# Reading an arginine and its alanine neighbors: a nanobody on a DUF1828 protein

We began with an arginine. It sat on a helix of the target, long and positively charged, with small, greasy alanines close by. A binder for this surface had to deal with both characters at once.

The target was a DUF1828 domain-containing protein from unclassified Spirulinaceae, and the chain shown may be one domain of it.

Target sequence: MKRAELEALGRSLRRINPSLLRKPADVSTRIWYQGGEPYFDVFVDLKAGEIDWFQVTLRGRFLCWRRDGTGWQTGTTNELQTEVQVLYPASKTVTLDDTLDGQFVHCVQSLLATRADDPLLGRLAAFCTQAYLQVS

The binder was a nanobody, a single antibody domain that reaches its target mainly through three loops, CDR1, CDR2 and CDR3. Its residues are numbered straight along the chain.

Starting binder sequence: EVQLVESGGGLVQAGGSLRLSCVASGITVRNNLLAWYRQPPGNERDWVATIVGDSTRYADSVKGRFTVSRDNAKNTLYLQMNSLEPEDTATYYCWDALTDIWGQGTLVTVSS

Modelled complex:
């Protein structure tokens, strides 16, 4: 993916008003960034200010990380086959890759790094850098 | 104990230059996503520049005037500020994205 496209994707991310999120959970704070194209979303859960989970979906691919020991996962979403009308797109069904997709991790890291002007997106980019260094 | 310590701030006339330093300990500056922010008097903290790997990005207000760089041997992040304007007056902070640690800041005052 070219730098100009990565910058356009990053620039399209906007933080969604928290009042649009229904969160019965008192465990984590969930933040949603909606991208400027269909099926492009970033979710992050914070627990005591620490990243507990996050997920990026883009063009039918996904990347997530979990603190619970699961760690890094990449895969394919089924959102092109299922119409999903949710306040909360993180409920998508996914098919996991057998091994971590290093090219997609690098893509996500690069696009998030264009948004280091938002400290939370910058933190996510830094997390993705750790995964990318691990696979290279 | 991650620590970031900024230095190099001071008073400078408009059109002048300054180089800020941010010395890191407890983390390495190599390959980390690091950034400079600034907080003008009475305002919110604004993003200035980011470096990750060999890639750098700048706020529009500083492009062409400011350069972010690092020295891995000294574990130090730099901000070279040229063609300074009174609007650049602020406390400058460095930030490590992975740990979400901020430095204490260094004051830059640009007089007309």
């Amino acid at each position: 993916m070219k730098r100009a496209e990565l910058e356009a994707l990053g620039r399209s991310l906007r933080r969604i008003n928290p009042s649009l999120l229904r969160k019965p959970a008192d465990v984590s704070t969930r933040i949603w960034y909606q991208g400027g194209e269909p099926y492009f979303d970033v979710f992050v859960d914070l627990k005591a200010g620490e990243i507990d989970w996050f997920q990026v979906t883009l063009r039918g691919r996904f990347l997530c990380w979990r603190r619970d020991g699961t760690g890094w996962q990449t895969g394919t979403t089924n959102e092109l086959q299922t119409e999903v009308q949710v306040l909360y797109p993180a409920s998508k069904t996914v098919t996991l890759d057998d091994t971590l997709d290093g090219q997609f991790v690098h893509c996500v890291q690069s696009l998030l790094a264009t948004r280091a002007d938002d400290p939370l997106l910058g933190r996510l980019a830094a997390f993705c850098t750790q995964a990318y260094l691990q696979v290279s | 104990e991650v620590q970031l310590v900024e230095s190099g701030g001071g008073l400078v006339q408009a059109g002048g230059s300054l180089r800020l330093s941010c010395v890191a300990s407890g983390i390495t500056v190599r390959n980390n996503l690091l950034a400079w922010y600034r907080q003008p008097p009475g305002n919110e903290r604004d993003w200035v520049a980011t470096i990750v790997g060999d890639s750098t990005r700048y706020a529009d207000s500083v492009k062409g005037r400011f350069t972010v760089s690092r020295d891995n041997a000294k574990n130090t992040l730099y901000l070279q500020m040229n063609s300074l304007e009174p609007e650049d007056t602020a406390t400058y902070y460095c930030w490590d994205a992975l740990t979400d640690i901020w430095g204490q800041g260094t004051l830059v005052t640009v007089s007309s």

Every structure and every outcome here came from a structure prediction model; no binding was measured in an assay.

The arginine was the target's Arg123. In the starting model, the binder's Trp95 and Asp100, both in CDR3, lay against it, and Asp100 also formed a salt bridge with it. Leu98 covered the target's Ala126, Phe127 and Gln130. From CDR1, Leu33 rested on Ala113 and Ala116, while Arg57 in CDR2 reached Thr114. That design was our first reference, and each step changed the reference of the moment.

## CDR3 above Arg123

The first step put glutamine in place of Ala97. This CDR3 alanine only grazed the target's Gly122, Arg123 and Ala126. Predicted binding strength for the glutamine variant seemed lower than for the reference, which we kept. The model gave the new side chain no dependable position. Glutamine is longer and polar, so it was probably harder to accommodate where a tiny methyl group had been.

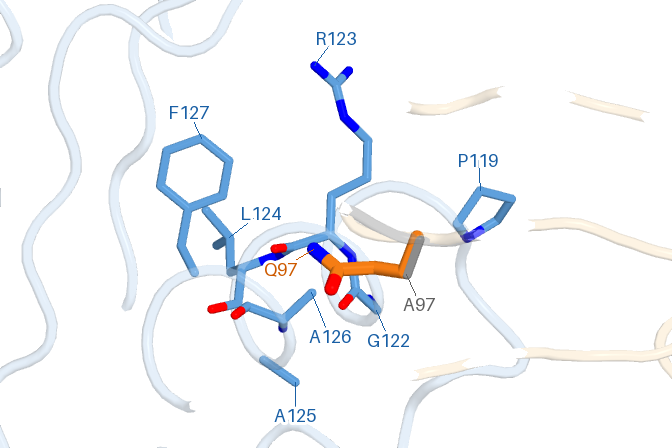
Glutamine (orange) in place of the binder's Ala97 (gray), laid onto the earlier design's pose, with target residues including Gly122, Arg123 and Ala126 in blue. Each close-up shows one of several predicted models, with close polar atoms joined by dashes; the text counts only contacts that most of the models share.

Next came glutamate in place of Asp100, the residue paired with the target's Arg123. The charge stayed the same; the side chain grew by one carbon. The predicted affinity of this variant, set against the reference, came out behind, and aspartate stayed. No reliable contact with Arg123 could be read from the model. Since the charge was unchanged, the extra length was the likelier problem.

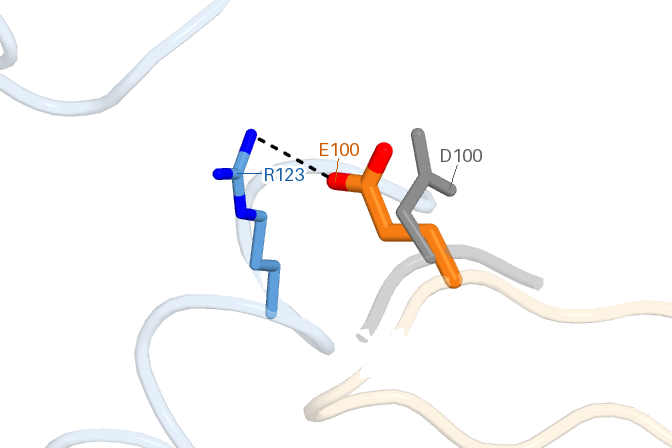
Glutamate in place of the binder's Asp100, with the target's Arg123.

## The Thr114 edge, and back to the arginine

The third step moved to CDR2, with leucine in place of Arg57. The arginine side chain had packed on the target's Thr114 and hydrogen-bonded to that residue's backbone. The predicted outcome was a loss of affinity, so Arg57 remained in the reference. The leucine had no trustworthy placement. One plausible reason is that leucine had no polar group to offer at this edge.

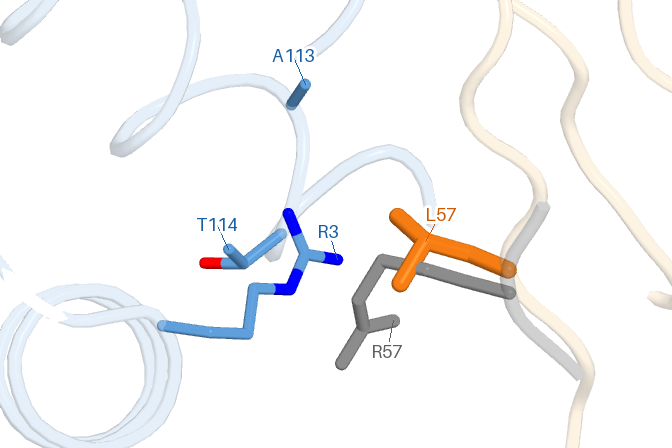
Leucine in place of the binder's Arg57, with the target's Arg3, Ala113 and Thr114.

We then returned to Asp100, this time with histidine in its place. The aspartate still held its salt bridge to Arg123. In the prediction, the histidine variant behaved as a compromised binder, and the reference did not change. The model did not settle the histidine against the target. Histidine lacks aspartate's negative charge, which probably made it a poorer partner for a positive arginine.

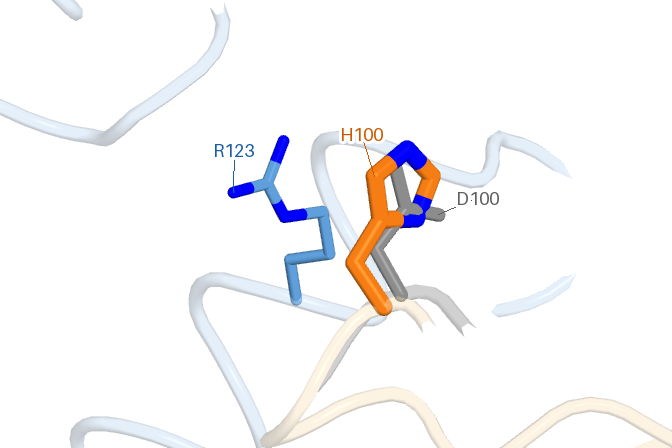
Histidine in place of the binder's Asp100, with the target's Arg123.

The following step combined three mutations: histidine in place of Arg57, tyrosine in place of Leu98 and serine in place of Thr99. Arg57 had its contacts with Thr114, Leu98 covered Ala126, Phe127 and Gln130, and Thr99 had no steady contact. According to the prediction, the trio made the binder far better at holding the target, and it became the new reference.

His57 now packed on the target's Ala113 and Thr114, without the old hydrogen bond. Tyr98 kept its predecessor's packing contacts, and its backbone hydrogen-bonded to Arg123. Ser99 just brushed Arg123. Elsewhere, Asn31 met the target's Leu133, and Leu33 shifted from Ala113 toward Ala125 and Ala126. Tyrosine's broad aromatic ring may have helped, but nothing here separated the three mutations, so the gain belonged to the group.

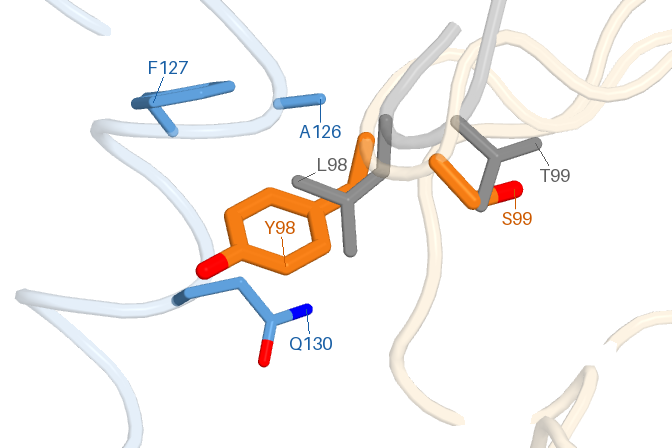
Tyrosine in place of the binder's Leu98 and serine in place of Thr99, with the target's Ala126, Phe127 and Gln130.

## CDR1 along the helix

The next step put arginine in place of Asn31, the CDR1 residue that had just come to rest on the target's Leu133. It would seem from the prediction that this mutation left affinity for the target lower, and Asn31 was retained. Yet Arg31 still packed on Leu133, so the contacts did not explain the loss. A positive charge beside a greasy leucine, with no partner seen for it, is one possible cause.

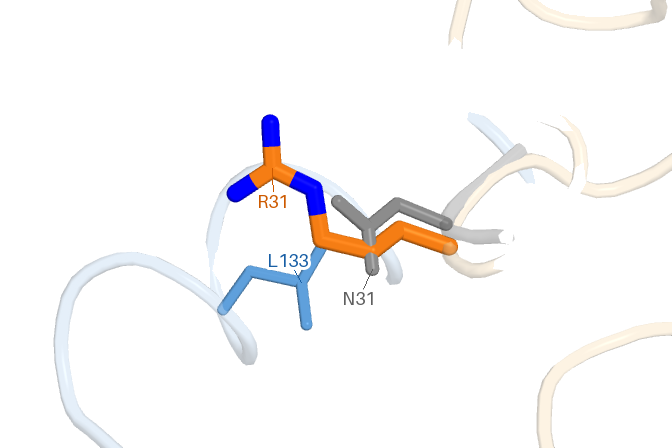
Arginine in place of the binder's Asn31, with the target's Leu133.

Another trio followed: isoleucine in place of Leu33, tryptophan in place of Val52 and asparagine in place of Tyr98. Leu33 had packed on Ala125 and Ala126, Val52 on Thr129, and Tyr98 on Ala126, Phe127 and Gln130, with its backbone bonded to Arg123. Predicted binding strength seemed far lower than for the reference, so none of the three was carried forward. All three new residues lacked a dependable placement. Asparagine brought no aromatic ring and tryptophan brought much more bulk; either could have hurt, and the step could not say which did.

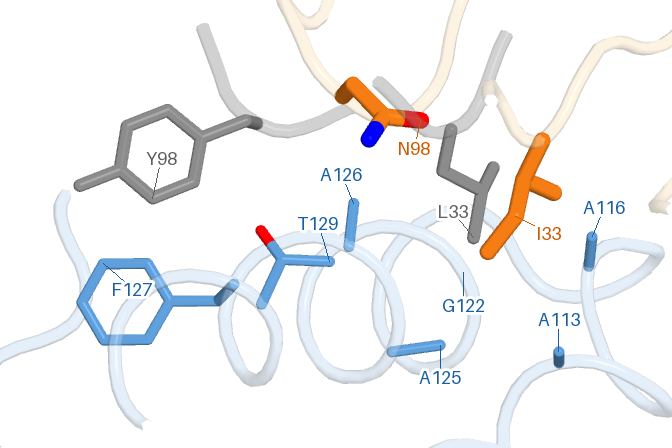
Isoleucine in place of the binder's Leu33 and asparagine in place of Tyr98, with target residues including Ala125, Ala126 and Phe127.

Then came glutamine in place of Asn31, phenylalanine in place of Thr50 and phenylalanine in place of Tyr98. Asn31 touched Leu133, Thr50 packed on Ala116, and Tyr98 held the contacts just described. The predicted affinity of this variant, set against the reference, came out far behind, and the reference stood. Again the model offered no firm contacts for the new residues. The bulk of phenylalanine at position 50 is a reasonable suspect, but the blame could not be divided.

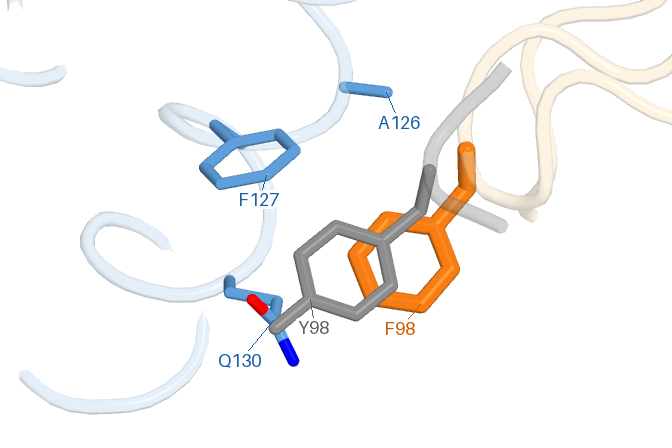
Phenylalanine in place of the binder's Tyr98, with the target's Ala126, Phe127 and Gln130.

A single mutation came next: histidine in place of Asn32, which lay at the margin of the target's Gln130. The predicted outcome was a gain of affinity, and His32 joined the reference. His32 itself touched Gln130 as lightly as asparagine had. The visible change was next door, where the backbone of Asn31 now hydrogen-bonded to Gln130. The benefit may therefore have been indirect.

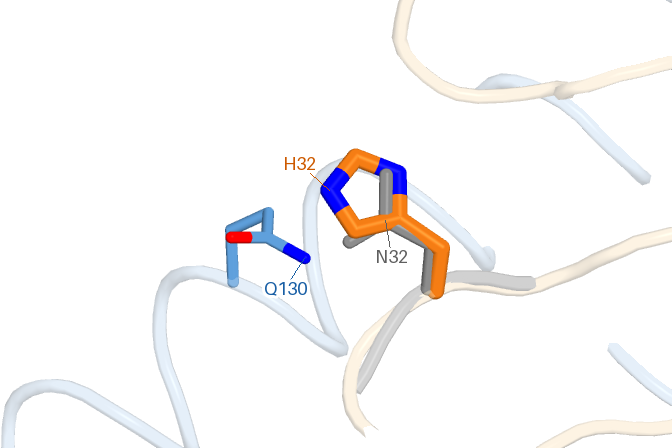
Histidine in place of the binder's Asn32, with the target's Gln130.

We went back to position 33 with phenylalanine in place of Leu33, which was packing on Ala125 and Ala126. In the prediction, this variant behaved as a badly compromised binder, and leucine was kept. The phenylalanine found no stable seat in the model. Its larger, rigid ring was probably a poor fit for the space leucine had filled.

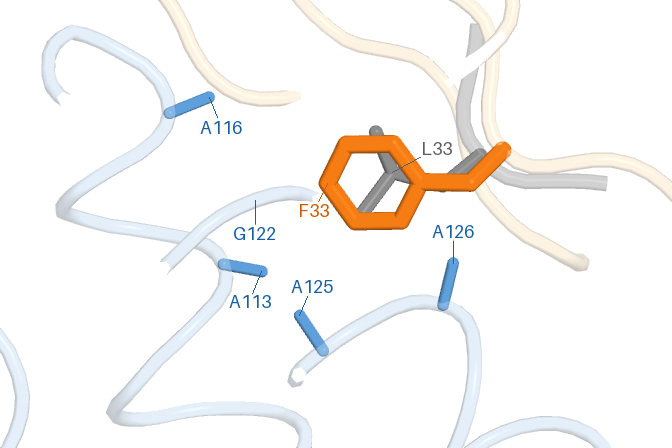
Phenylalanine in place of the binder's Leu33, with the target's Ala113, Ala116, Gly122, Ala125 and Ala126.

## From the aromatic patch to the far rim

Back in CDR3, proline replaced Tyr98, which was still covering Ala126, Phe127 and Gln130 and bonding to Arg123 through its backbone. According to the prediction, proline made the binder far worse at holding the target, and Tyr98 stayed. No credible contacts remained for the new residue. Proline is smaller and has no aromatic ring, so it likely could not replace the surface tyrosine had covered.

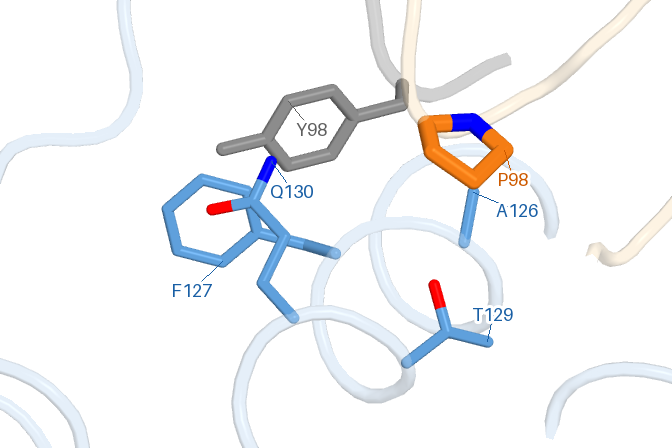
Proline in place of the binder's Tyr98, with the target's Ala126, Phe127, Thr129 and Gln130.

The next step turned to CDR2, with leucine in place of Gly53. The glycine had no steady contact with the target. It would seem from the prediction that this mutation left affinity higher, and Leu53 entered the reference. The new side chain packed on the target's Thr129, Tyr132 and Leu133, while Leu33 regained Ala113. Fresh hydrophobic contact was the likely source of the gain.

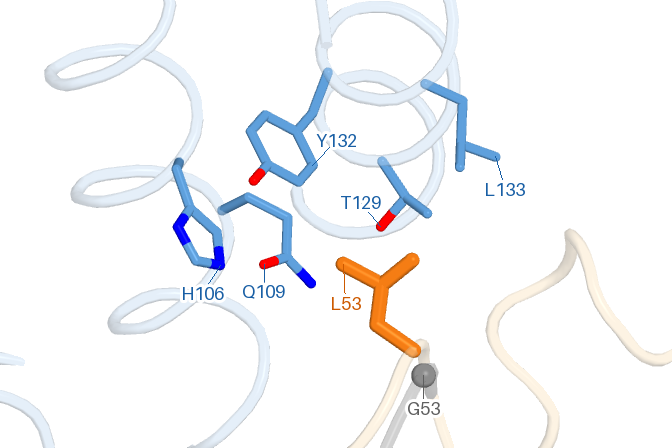
Leucine in place of the binder's Gly53, with the target's His106, Gln109, Thr129, Tyr132 and Leu133.

With Leu33 now touching Ala113, Ala125 and Ala126, we tried serine in its place. Predicted binding strength for the serine variant seemed far lower than for the reference, and Leu33 was retained. The model could not place the serine reliably. Being small and polar, it probably left the alanines poorly covered.

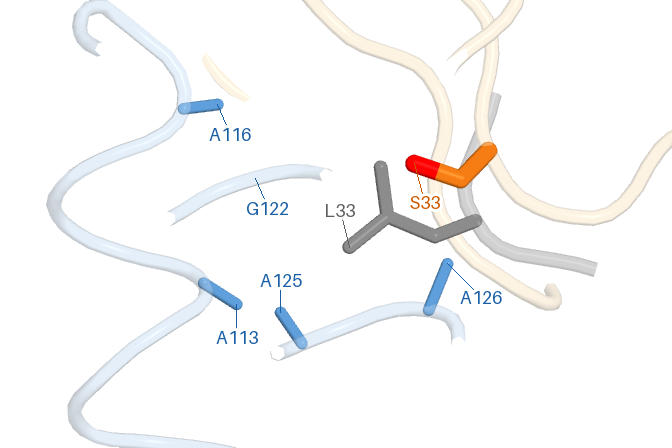
Serine in place of the binder's Leu33, with the target's Ala113, Ala116, Gly122, Ala125 and Ala126.

Isoleucine in place of Thr56 tested another part of CDR2. The threonine's backbone had hydrogen-bonded to the target's Arg3. The predicted affinity of the isoleucine variant, set against the reference, came out about even, and the reference was left alone. Ile56 merely skimmed Arg3, and Leu33 lost Ala113. The contacts did not show why those losses cost so little; perhaps the Arg3 bond had contributed little.

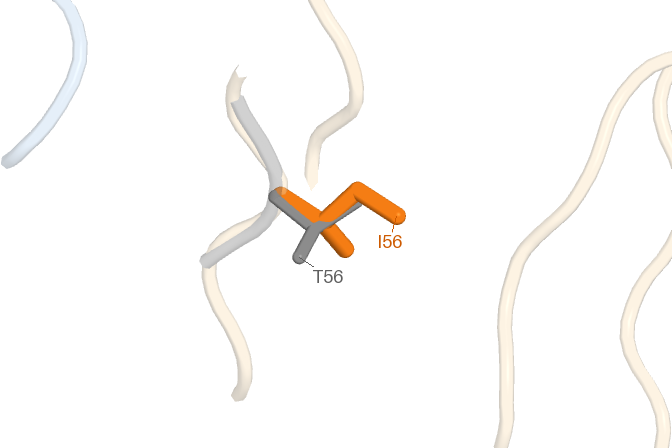
Isoleucine in place of the binder's Thr56, with no target residue close enough to be drawn.

At position 53 we then placed phenylalanine in place of Leu53, which was packing on Thr129, Tyr132 and Leu133. The predicted outcome was essentially no change in affinity, so leucine remained. Phe53 kept those contacts and added Gln109. Both side chains are hydrophobic, which may be why they served about equally well.

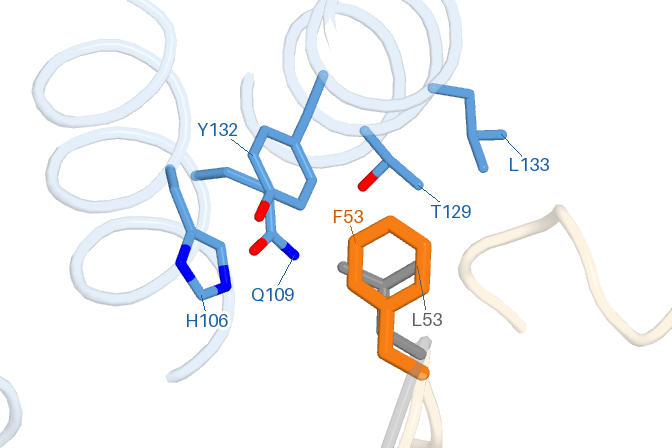
Phenylalanine in place of the binder's Leu53, with the target's His106, Gln109, Thr129, Tyr132 and Leu133.

## The center of the interface

Three mutations then came together: proline in place of Leu33, phenylalanine in place of Trp95 and asparagine in place of Asp100. Leu33 covered Ala113, Ala125 and Ala126; Trp95 packed on Pro119, Gly122 and Arg123; Asp100 packed on Arg123. In the prediction, this variant behaved as a severely compromised binder, and the reference survived unchanged. None of the replacements had a dependable position. Asparagine's lack of negative charge beside Arg123 may have contributed, but the three effects could not be separated.

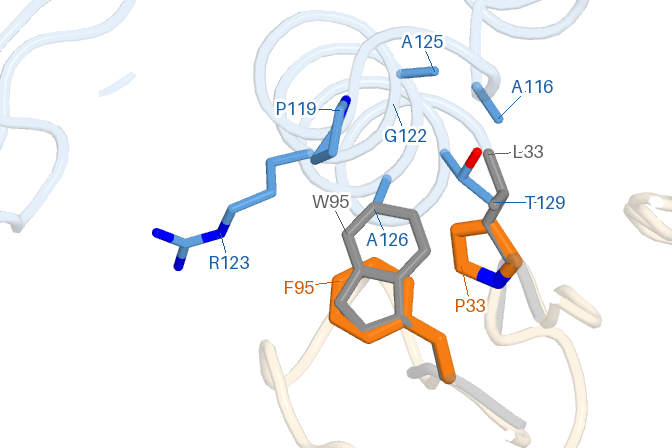
Proline in place of the binder's Leu33 and phenylalanine in place of Trp95, laid onto the earlier design's pose, with target residues including Pro119, Gly122, Arg123 and Ala125.

The best design overall was therefore the one that had gained Leu53, on top of His32, His57, Tyr98 and Ser99. It was predicted to bind far better than the starting binder.

Final binder sequence: EVQLVESGGGLVQAGGSLRLSCVASGITVRNHLLAWYRQPPGNERDWVATIVLDSTHYADSVKGRFTVSRDNAKNTLYLQMNSLEPEDTATYYCWDAYSDIWGQGTLVTVSS

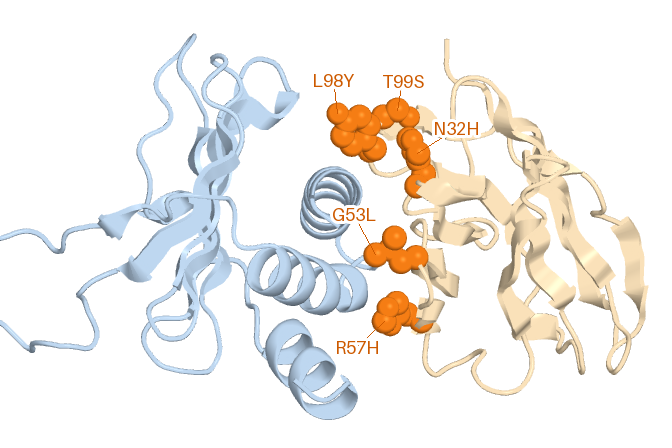
The whole final complex, with the target in pale blue, the binder in pale orange and the side chains that differ from the start as orange spheres.

## What this target wanted from a binder

The predictions favored leucine at position 33, against the target's alanines. Phenylalanine and serine each failed badly there alone; isoleucine and proline failed only in company, so their own effects stayed uncertain. At position 98 they favored a tyrosine over Ala126, Phe127 and Gln130. Proline alone was far worse, while the cases against asparagine and phenylalanine were confounded, as was tyrosine's own share of the early gain.

Facing Arg123, the favored residue was a short, negatively charged aspartate at position 100, with small Ala97 nearby. Trp95 also covered that arginine, though its replacement was never tested alone. At the rim, position 53 wanted a hydrophobic side chain, leucine or phenylalanine, to meet Thr129, Tyr132 and Leu133. His32 helped, and Asn31 was better left without a positive charge.

Near Thr114, leucine at position 57 was disfavored; histidine was accepted within a successful group. Position 56 tolerated both threonine and isoleucine. In short, the predictions favored snug hydrophobic cover over the alanines and a short acid at the arginine, and warned against disturbing either to gain bulk or reach.